Substitutions in a minibinder against a UspA domain protein

The target was a UspA domain protein with this sequence: MYSHILFPTDGSDCADAALDHAIEHARTYDATLVALYVADVREVGYAAPALSLERVREALLESGEQVLDRVAQAAREAGVEVETVVTEGTPASEIIRHADEREVDLVVMGTHGRSGIDRYLIGSVAERVVRGSDAPVLTVRQESS

The starting design was a 77-residue minibinder: RRRPERDSYALVTIEARPPPDLPGGPTTTVDVAFPPSLRARIEAQVAPIARPVAALAERANGLRDRVFLRVTYERIR

A model of the two together, with the target as the first chain:
Amino acid sequence: MYSHILFPTDGSDCADAALDHAIEHARTYDATLVALYVADVREVGYAAPALSLERVREALLESGEQVLDRVAQAAREAGVEVETVVTEGTPASEIIRHADEREVDLVVMGTHGRSGIDRYLIGSVAERVVRGSDAPVLTVRQESS
Amino acid sequence: RRRPERDSYALVTIEARPPPDLPGGPTTTVDVAFPPSLRARIEAQVAPIARPVAALAERANGLRDRVFLRVTYERIR
């Protein structure tokens, strides 16, 4: 059924809940999990003191590598083949581009990075991905019972 | 020529919960957004997506083949 599942993550708690689902889907269908971190340097640099975009870029790339190392370890412990990709750009655009290039069968992500989760609708990044991609987008809520 | 923006997409909510006689167990809920290009094939794609969701709910509750699935469909503009 599935060959590739894309798991874009920003390292947030919502993304961590989504990881369990990405791994389970990949494990169930012997698919490769493609873990993607998008460093949005312009977004962070715009909000921070304009001392050095190069330092912001370096910090984001390093953070992304650390996040993806944790994802890769979890995937390997579950017996799932994993590829990791750190890239720079606008999150929705990069997610769409990677989903298309790999012809992924499913995108699994968190609902709203840091914003509220009191709705059943997907966040703005995931909504842009859905409208620009041919793959279904599974979003995972931070559920409490 | 690139996938032009569409006005709507389908949102399918899959809820996997323990049997009623096992109250207080965790429920697993996901939302699946289907792009307009897949609208005609949503039903065929829901079951393969729901299976791992059910498996996660079963493990969280210590069950096998006993979670109940509820599937809800919406159109999002």
């Amino acid at each position: 059924m599935y060959s590739h599942i894309l798991f874009p993550t920003d390292g947030s708690d919502c993304a961590d809940a989504a990881l369990d689902h990405a791994i389970e889907h990949a494990r169930t269908y012997d698919a490769t999990l493609v873990a993607l971190y998008v460093a949005d340097v312009r977004e962070v640099g715009y909000a921070a003191p304009a001392l050095s975009l190069e330092r912001v870029r370096e910090a984001l790339l390093e953070s992304g590598e650390q996040v993806l190392d944790r994802v890769a370890q979890a995937a390997r412990e579950a017996g799932v083949e994993v590829e990791t990709v750190v890239t720079e750009g606008t999150p929705a655009s990069e997610i769409i581009r990677h989903a298309d290039e790999r012809e992924v069968d499913l995108v699994v992500m968190g609902t709203h990075g840091r914003s509220g989760i009191d709705r059943y609708l997907i966040g703005s990044v995931a909504e842009r991905v859905v409208r620009g991609s041919d793959a279904p987008v599974l979003t995972v809520r931070q559920e409490s019972s | 020529r690139r996938r032009p923006e569409r006005d709507s997409y389908a949102l399918v909510t899959i809820e996997a919960r323990p049997p009623p006689d096992l109250p207080g167990g965790p429920t697993t809920t996901v939302d699946v957004a289907f792009p307009p290009s897949l609208r005609a094939r949503i039903e065929a794609q829901v079951a393969p997506i729901a299976r791992p969701v059910a498996a996660l709910a079963e493990r969280a509750n210590g069950l096998r083949d006993r979670v109940f699935l509820r599937v809800t469909y919406e159109r999002i503009r």

The site centred on target strand residues V137 to V140, which paired with the binder's second strand. On one side, target H21, E24, H25, T28 and Y29 faced the binder's helix; on the other, target V130 and R131 met its first strand and loops. All structures and outcomes described here are unverified computational predictions, not measurements.

1. With E5S, A33P and L56E, the predicted grip on the target loosened greatly. No reliable pose emerged. Binder A33 had touched target V130 and paired backbones with target V137. Proline lacks an amide hydrogen and may have broken that pairing, while E56 brought negative charge near target E24. The starting design remained the running best.

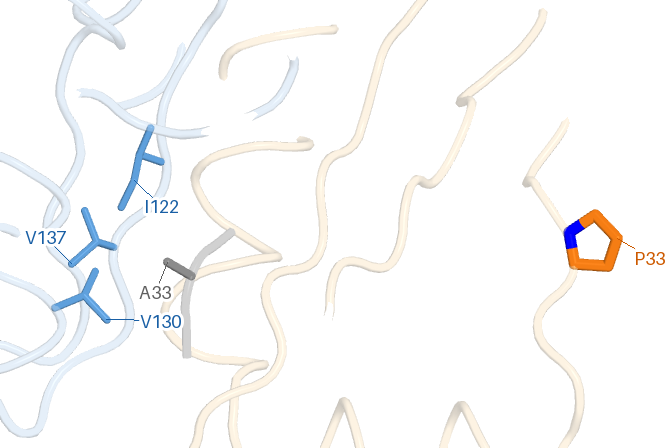
A33P on the earlier design's pose near target I122, V130 and V137, with the old side chain gray, the new one orange and target residues blue. In every panel, a dashed line is a polar contact in that particular model; the description keeps to bonds found in a majority of the models.

2. The variant with R3H, D7E, P35M and P52Y was judged a gain in predicted binding. In a shifted pose, helix residue Y52 lay against target H21, E24 and H25 and hydrogen-bonded to H25, while binder T27 paired backbones with target E143. In the binder's loops, E7 kept its backbone bond to target R131, H3 made no lasting contact, and M35 touched less than proline had. All four were carried forward, with no individual credit assignable.

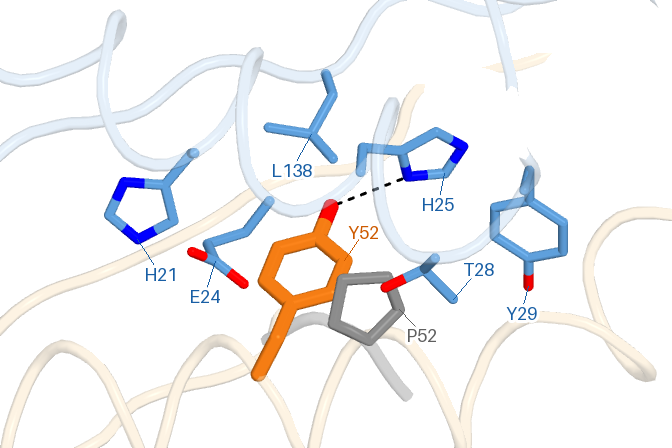
P52Y near target H21, E24, H25, T28 and Y29.

3. Computationally, the binder carrying V30I, A33I and V53I bound far less favorably than the running best. On its second strand, I30 added target H21 and V140 to its contact with L138, and I33 preserved alanine's contacts. Helix residue I53 lost a marginal touch on target H21. Crowding is conceivable, but these contacts did not explain so large a loss.

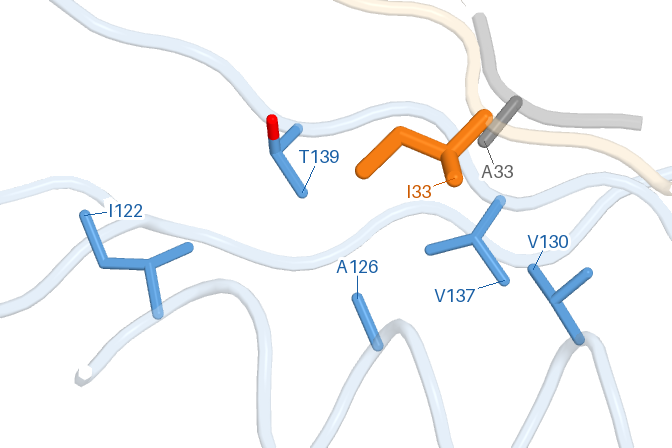
A33I near target I122, A126, V130 and V137.

4. The complex bearing E5N, P48E and L56M was likely looser than that of the running best. Binder N5 grazed target R131, E48 hydrogen-bonded to target Y29, and M56 met target D20, H21 and E24 as leucine had. However, binder Q45, I49 and Y52 each lost a contact, so the helix may have sat less well.

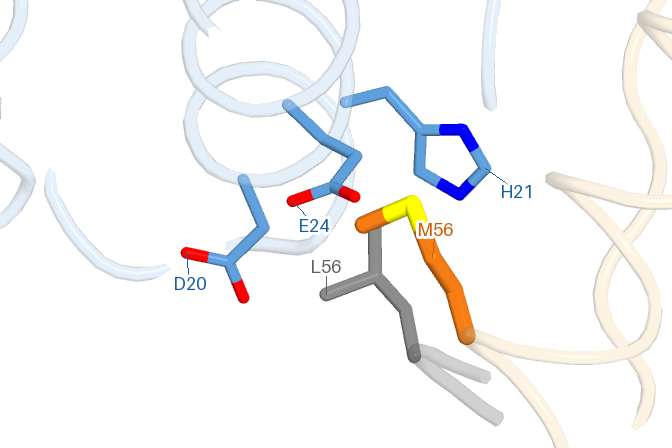
L56M near target D20, H21 and E24.

5. There was reason to expect that F34W, M35F and Y52F made binding much weaker. The variant could not be placed with confidence. Phenylalanine at 52 lacked the hydroxyl that probably bonded to target H25, and tryptophan may have been too large for strand position 34, where phenylalanine had rested on target P136.

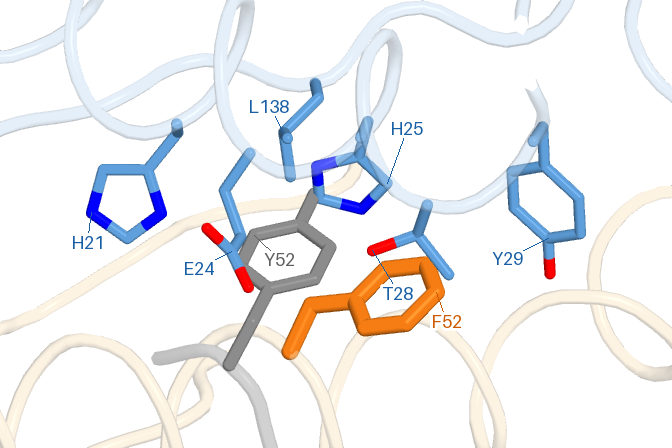
Y52F near target H21, E24, H25 and Y29.

6. Together, D31N, R41K and Y52P were predicted to destabilize binding. Strand residue N31 still paired with target T139 but, being neutral, lost the salt bridge to target R141. The shorter K41 lost arginine's contacts with target D105 and P136. Binder P52 gave up the hydrogen bond to target H25, settling against E24, H25, T28 and Y29.

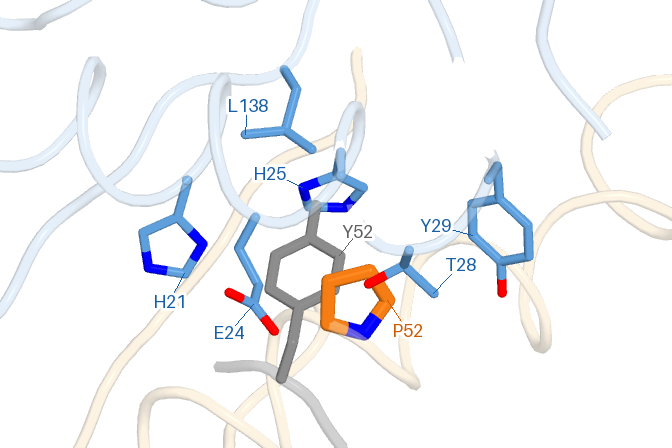
Y52P near target E24, H25, T28 and Y29.

7. With V30S, A33N, M35N and L38H, the modelled grip slackened sharply. No dependable pose was found. Binder V30, A33 and L38 had rested on target L138, V130 and P136 respectively, and M35 had brushed V130. Polar replacements probably suited this nonpolar surface poorly, since burying them costs hydration.

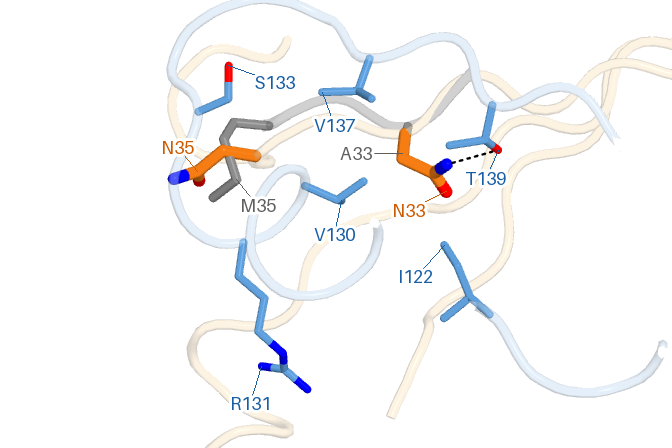
A33N and M35N near target V130, R131, S133 and V137.

8. The combination of E5L, Y52P and A60R was assessed as a gain in predicted affinity. Loop residue L5 lay against target R128 and R131, whose long side chains offer nonpolar surface, where glutamate had made no stable contact. Helix residue R60 bridged to target D20 and E143, which alanine could not do. The pose shifted, binder H3 bonded to target D100, and binder R6 paired backbones with target R131. Binder P52 made the same contacts as in the less favorable variant 6, suggesting that L5 or R60 mattered more. This became the running best.

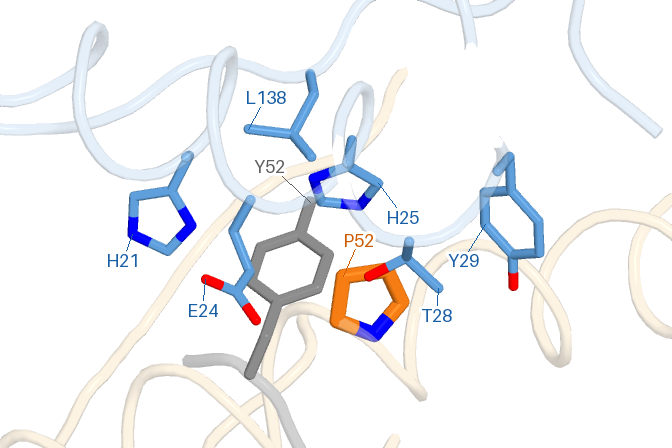
Y52P near target H21, E24, H25, T28 and Y29.

9. In the model, the binder carrying R6K, T28N, F34L and P48W compared very unfavorably with the running best. Its pose was unresolved. Binder R6 had bonded to the backbone of target R131 and S133 and formed a salt bridge with D134; lysine keeps the charge but offers fewer hydrogen-bonding geometries. Removing the binder's F34 ring from target P136, or adding bulk near target Y29 at position 48, may also have contributed.

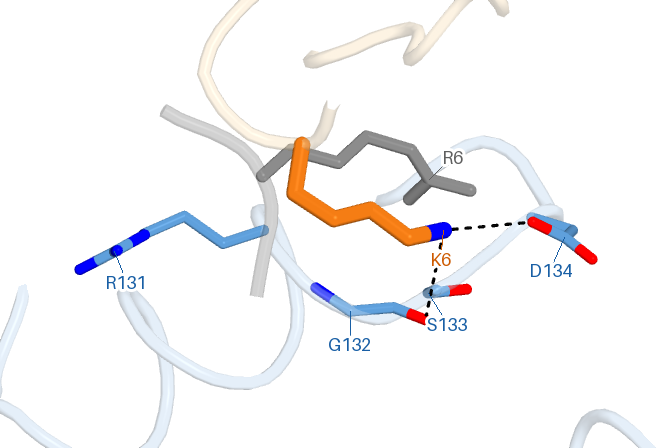
R6K near target R131, G132, S133 and D134.

10. The complex formed with H3A, T27Y, D31I and V32Y was probably less tight than with the running best. Binder Y32 added contacts with target L106 and P136, and Y27 still only grazed target E143. Binder I31 exchanged the salt bridge to target R141 for contact with I122, while A3 lost target D100. Binder L5 also left both target arginines, so the added nonpolar contact apparently failed to compensate.

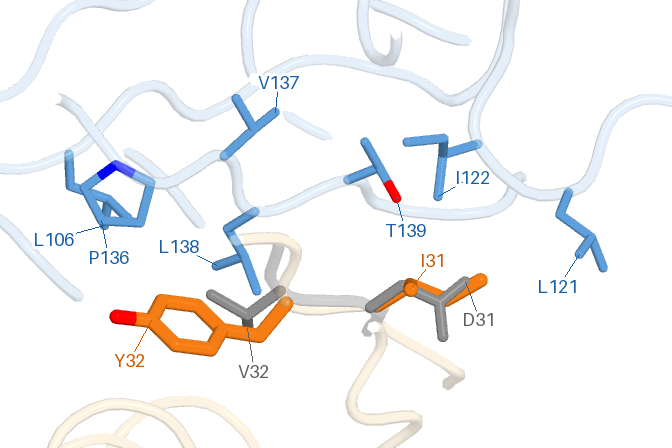
D31I and V32Y near target L106, I122, P136 and L138.

11. P4A, R51Y, L56M and I76R were expected to weaken binding considerably. On the binder's helix, Y51 settled on target T28 and M56 added target E24, while third-strand R76 bonded to the backbone of target Y120. Yet binder H3 lost its bond to target D100, and binder L5 left both arginines. Replacing the rigid P4 may have unsettled their loop.

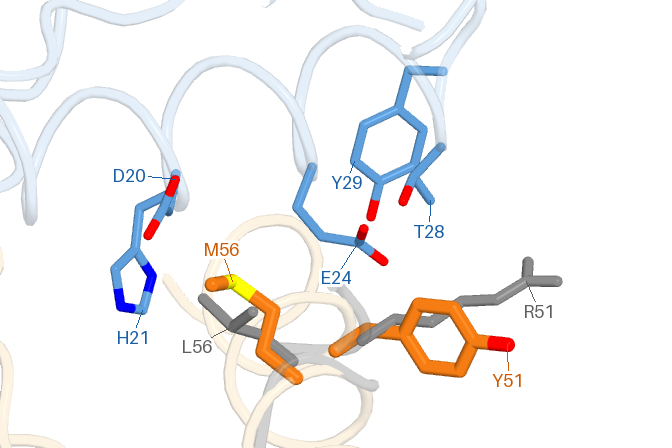
L56M and R51Y near target D20, H21, E24, T28 and Y29.

12. The computed effect of H3N, A55Q and R59F on binding was destabilizing. Helix residue Q55 gained hydrogen bonds to target E24 and T28, but uncharged F59 lost the salt bridge to E24. Binder N3 did not hold target D100, and binder L5 and R6 lost contacts with target R131. As with alanine in variant 10, replacing histidine accompanied a loosened loop, suggesting an anchoring role.

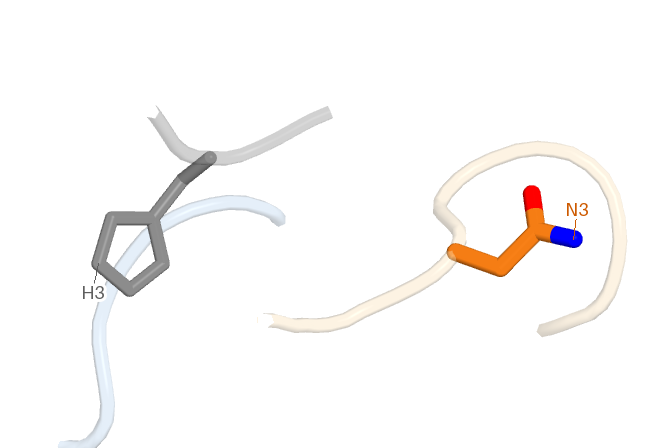
H3N, with the old binder laid onto the new pose and no target residue close enough to draw.

13. With L5I, Y9Q and T29N, the predicted hold on the target weakened markedly. No credible pose remained. Isoleucine branches nearer the backbone and may have fitted target R128 and R131 less well than leucine, while glutamine removed the first-strand ring that had covered target V130 and R131. Binder T29 had made only marginal contacts.

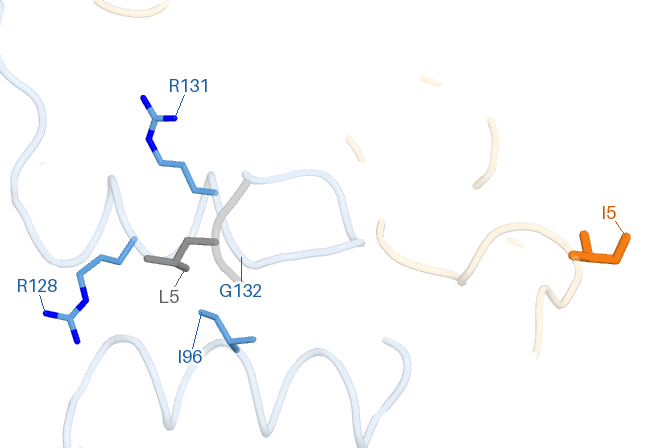
L5I on the earlier design's pose near target I96, R128 and R131.

14. The variant with F34Y, R51E, A55K and L56Q registered a large loss in predicted binding. Binder Y34 stayed on target P136, E51 remained peripheral, and K55 touched target E24. Binder Q56 shifted from target D20 and H21 to H21 and E24. Binder R60 lost its bridge to target D20, and binder H3 and D31 each lost a hydrogen bond, so the helix substitutions may have disturbed the wider interface.

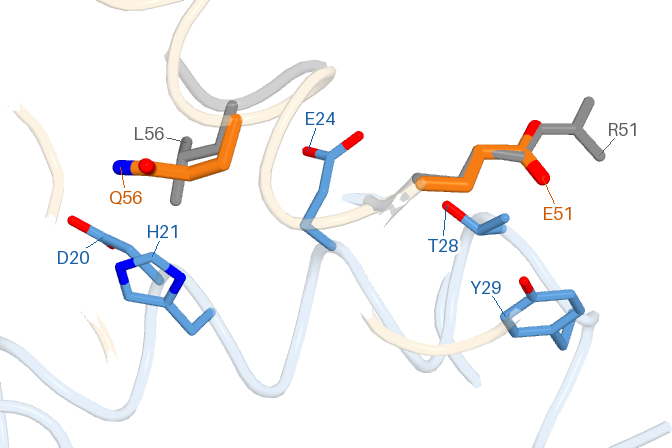
L56Q and R51E near target D20, H21, E24, T28 and Y29.

15. By computation, the binder carrying R6E, R51L and R59M bound much less favorably than the running best. Its placement was uncertain. Binder R6 and R59 had formed salt bridges with target D134 and E24 respectively. Glutamate would be expected to repel D134, and methionine offered E24 no counter-charge. Binder R51 had only skimmed the target.

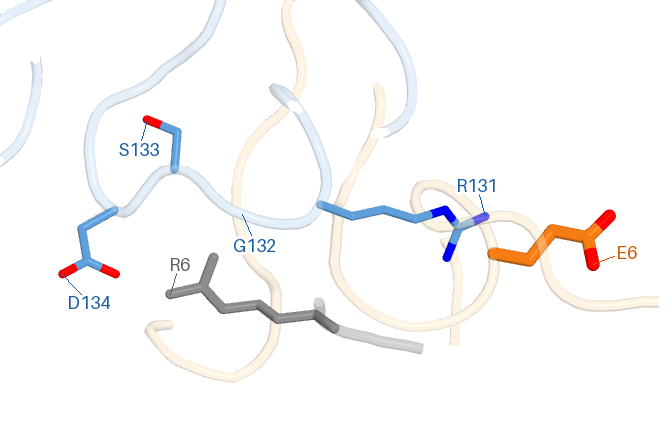
R6E on the earlier design's pose near target R131, S133 and D134.

16. The complex bearing L5V, V30A and A55T was likely far looser than that of the running best. No trustworthy pose was obtained. Two nonpolar contacts were shortened at once: binder position 5 against target R128 and R131, and position 30 against target H21 and L138. Threonine, a poor helix former, may also have been unsuitable at 55.

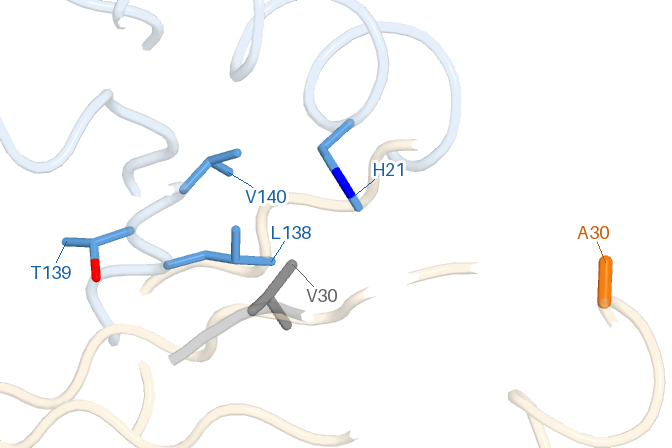
V30A on the earlier design's pose near target H21, L138 and V140.

17. There were grounds to expect much weaker binding with Y9E, D31L and L56R. The model found no convincing pose. Binder E9 put a charge where a ring had covered target V130, and L31 could not form the salt bridge with target R141. Arginine at 56 might have complemented target D20, but it replaced a leucine resting on both D20 and H21.

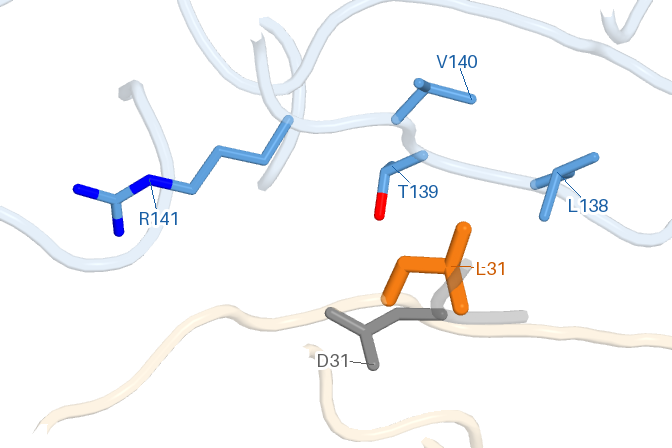
D31L near target L138, T139, V140 and R141.

The best design overall was variant 8, predicted to bind better than the start and with a confidently modelled interface. It retained R3H, E5L, D7E, P35M and A60R, with proline restored at 52.

Its sequence was: RRHPLRESYALVTIEARPPPDLPGGPTTTVDVAFMPSLRARIEAQVAPIARPVAALAERRNGLRDRVFLRVTYERIR

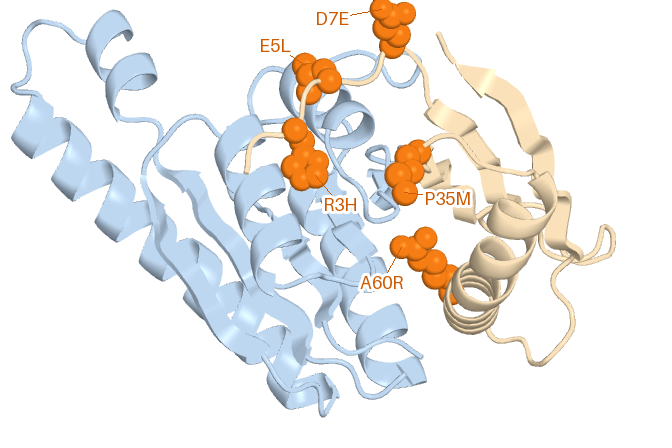
The whole final complex, with the target pale blue, the binder pale orange and side chains differing from the start as orange spheres.

Because substitutions always came in groups, preferences at single positions remain inferences. The predictions favored a binder strand pairing through D31 and A33 with target T139 and V137, with an acidic residue at 31 facing target R141. Around it they favored nonpolar side chains: binder V30 and V32 on target L138, a small A33 and aromatic Y9 on target V130, and F34 on target P136.

In the binder's N-terminal loop, they favored histidine at 3 for target D100, leucine at 5 against target R128 and R131, and arginine at 6 for target D134. On its helix, they favored leucine at 56 against target H21, and arginines at 59 and 60 facing target E24, D20 and E143. Proline and tyrosine were both accommodated at 52.

The predictions argued against proline in the pairing strand, polar or shortened replacements at nonpolar contacts, removal of salt bridges, and new contacts gained at the expense of the loop's hold on target R131.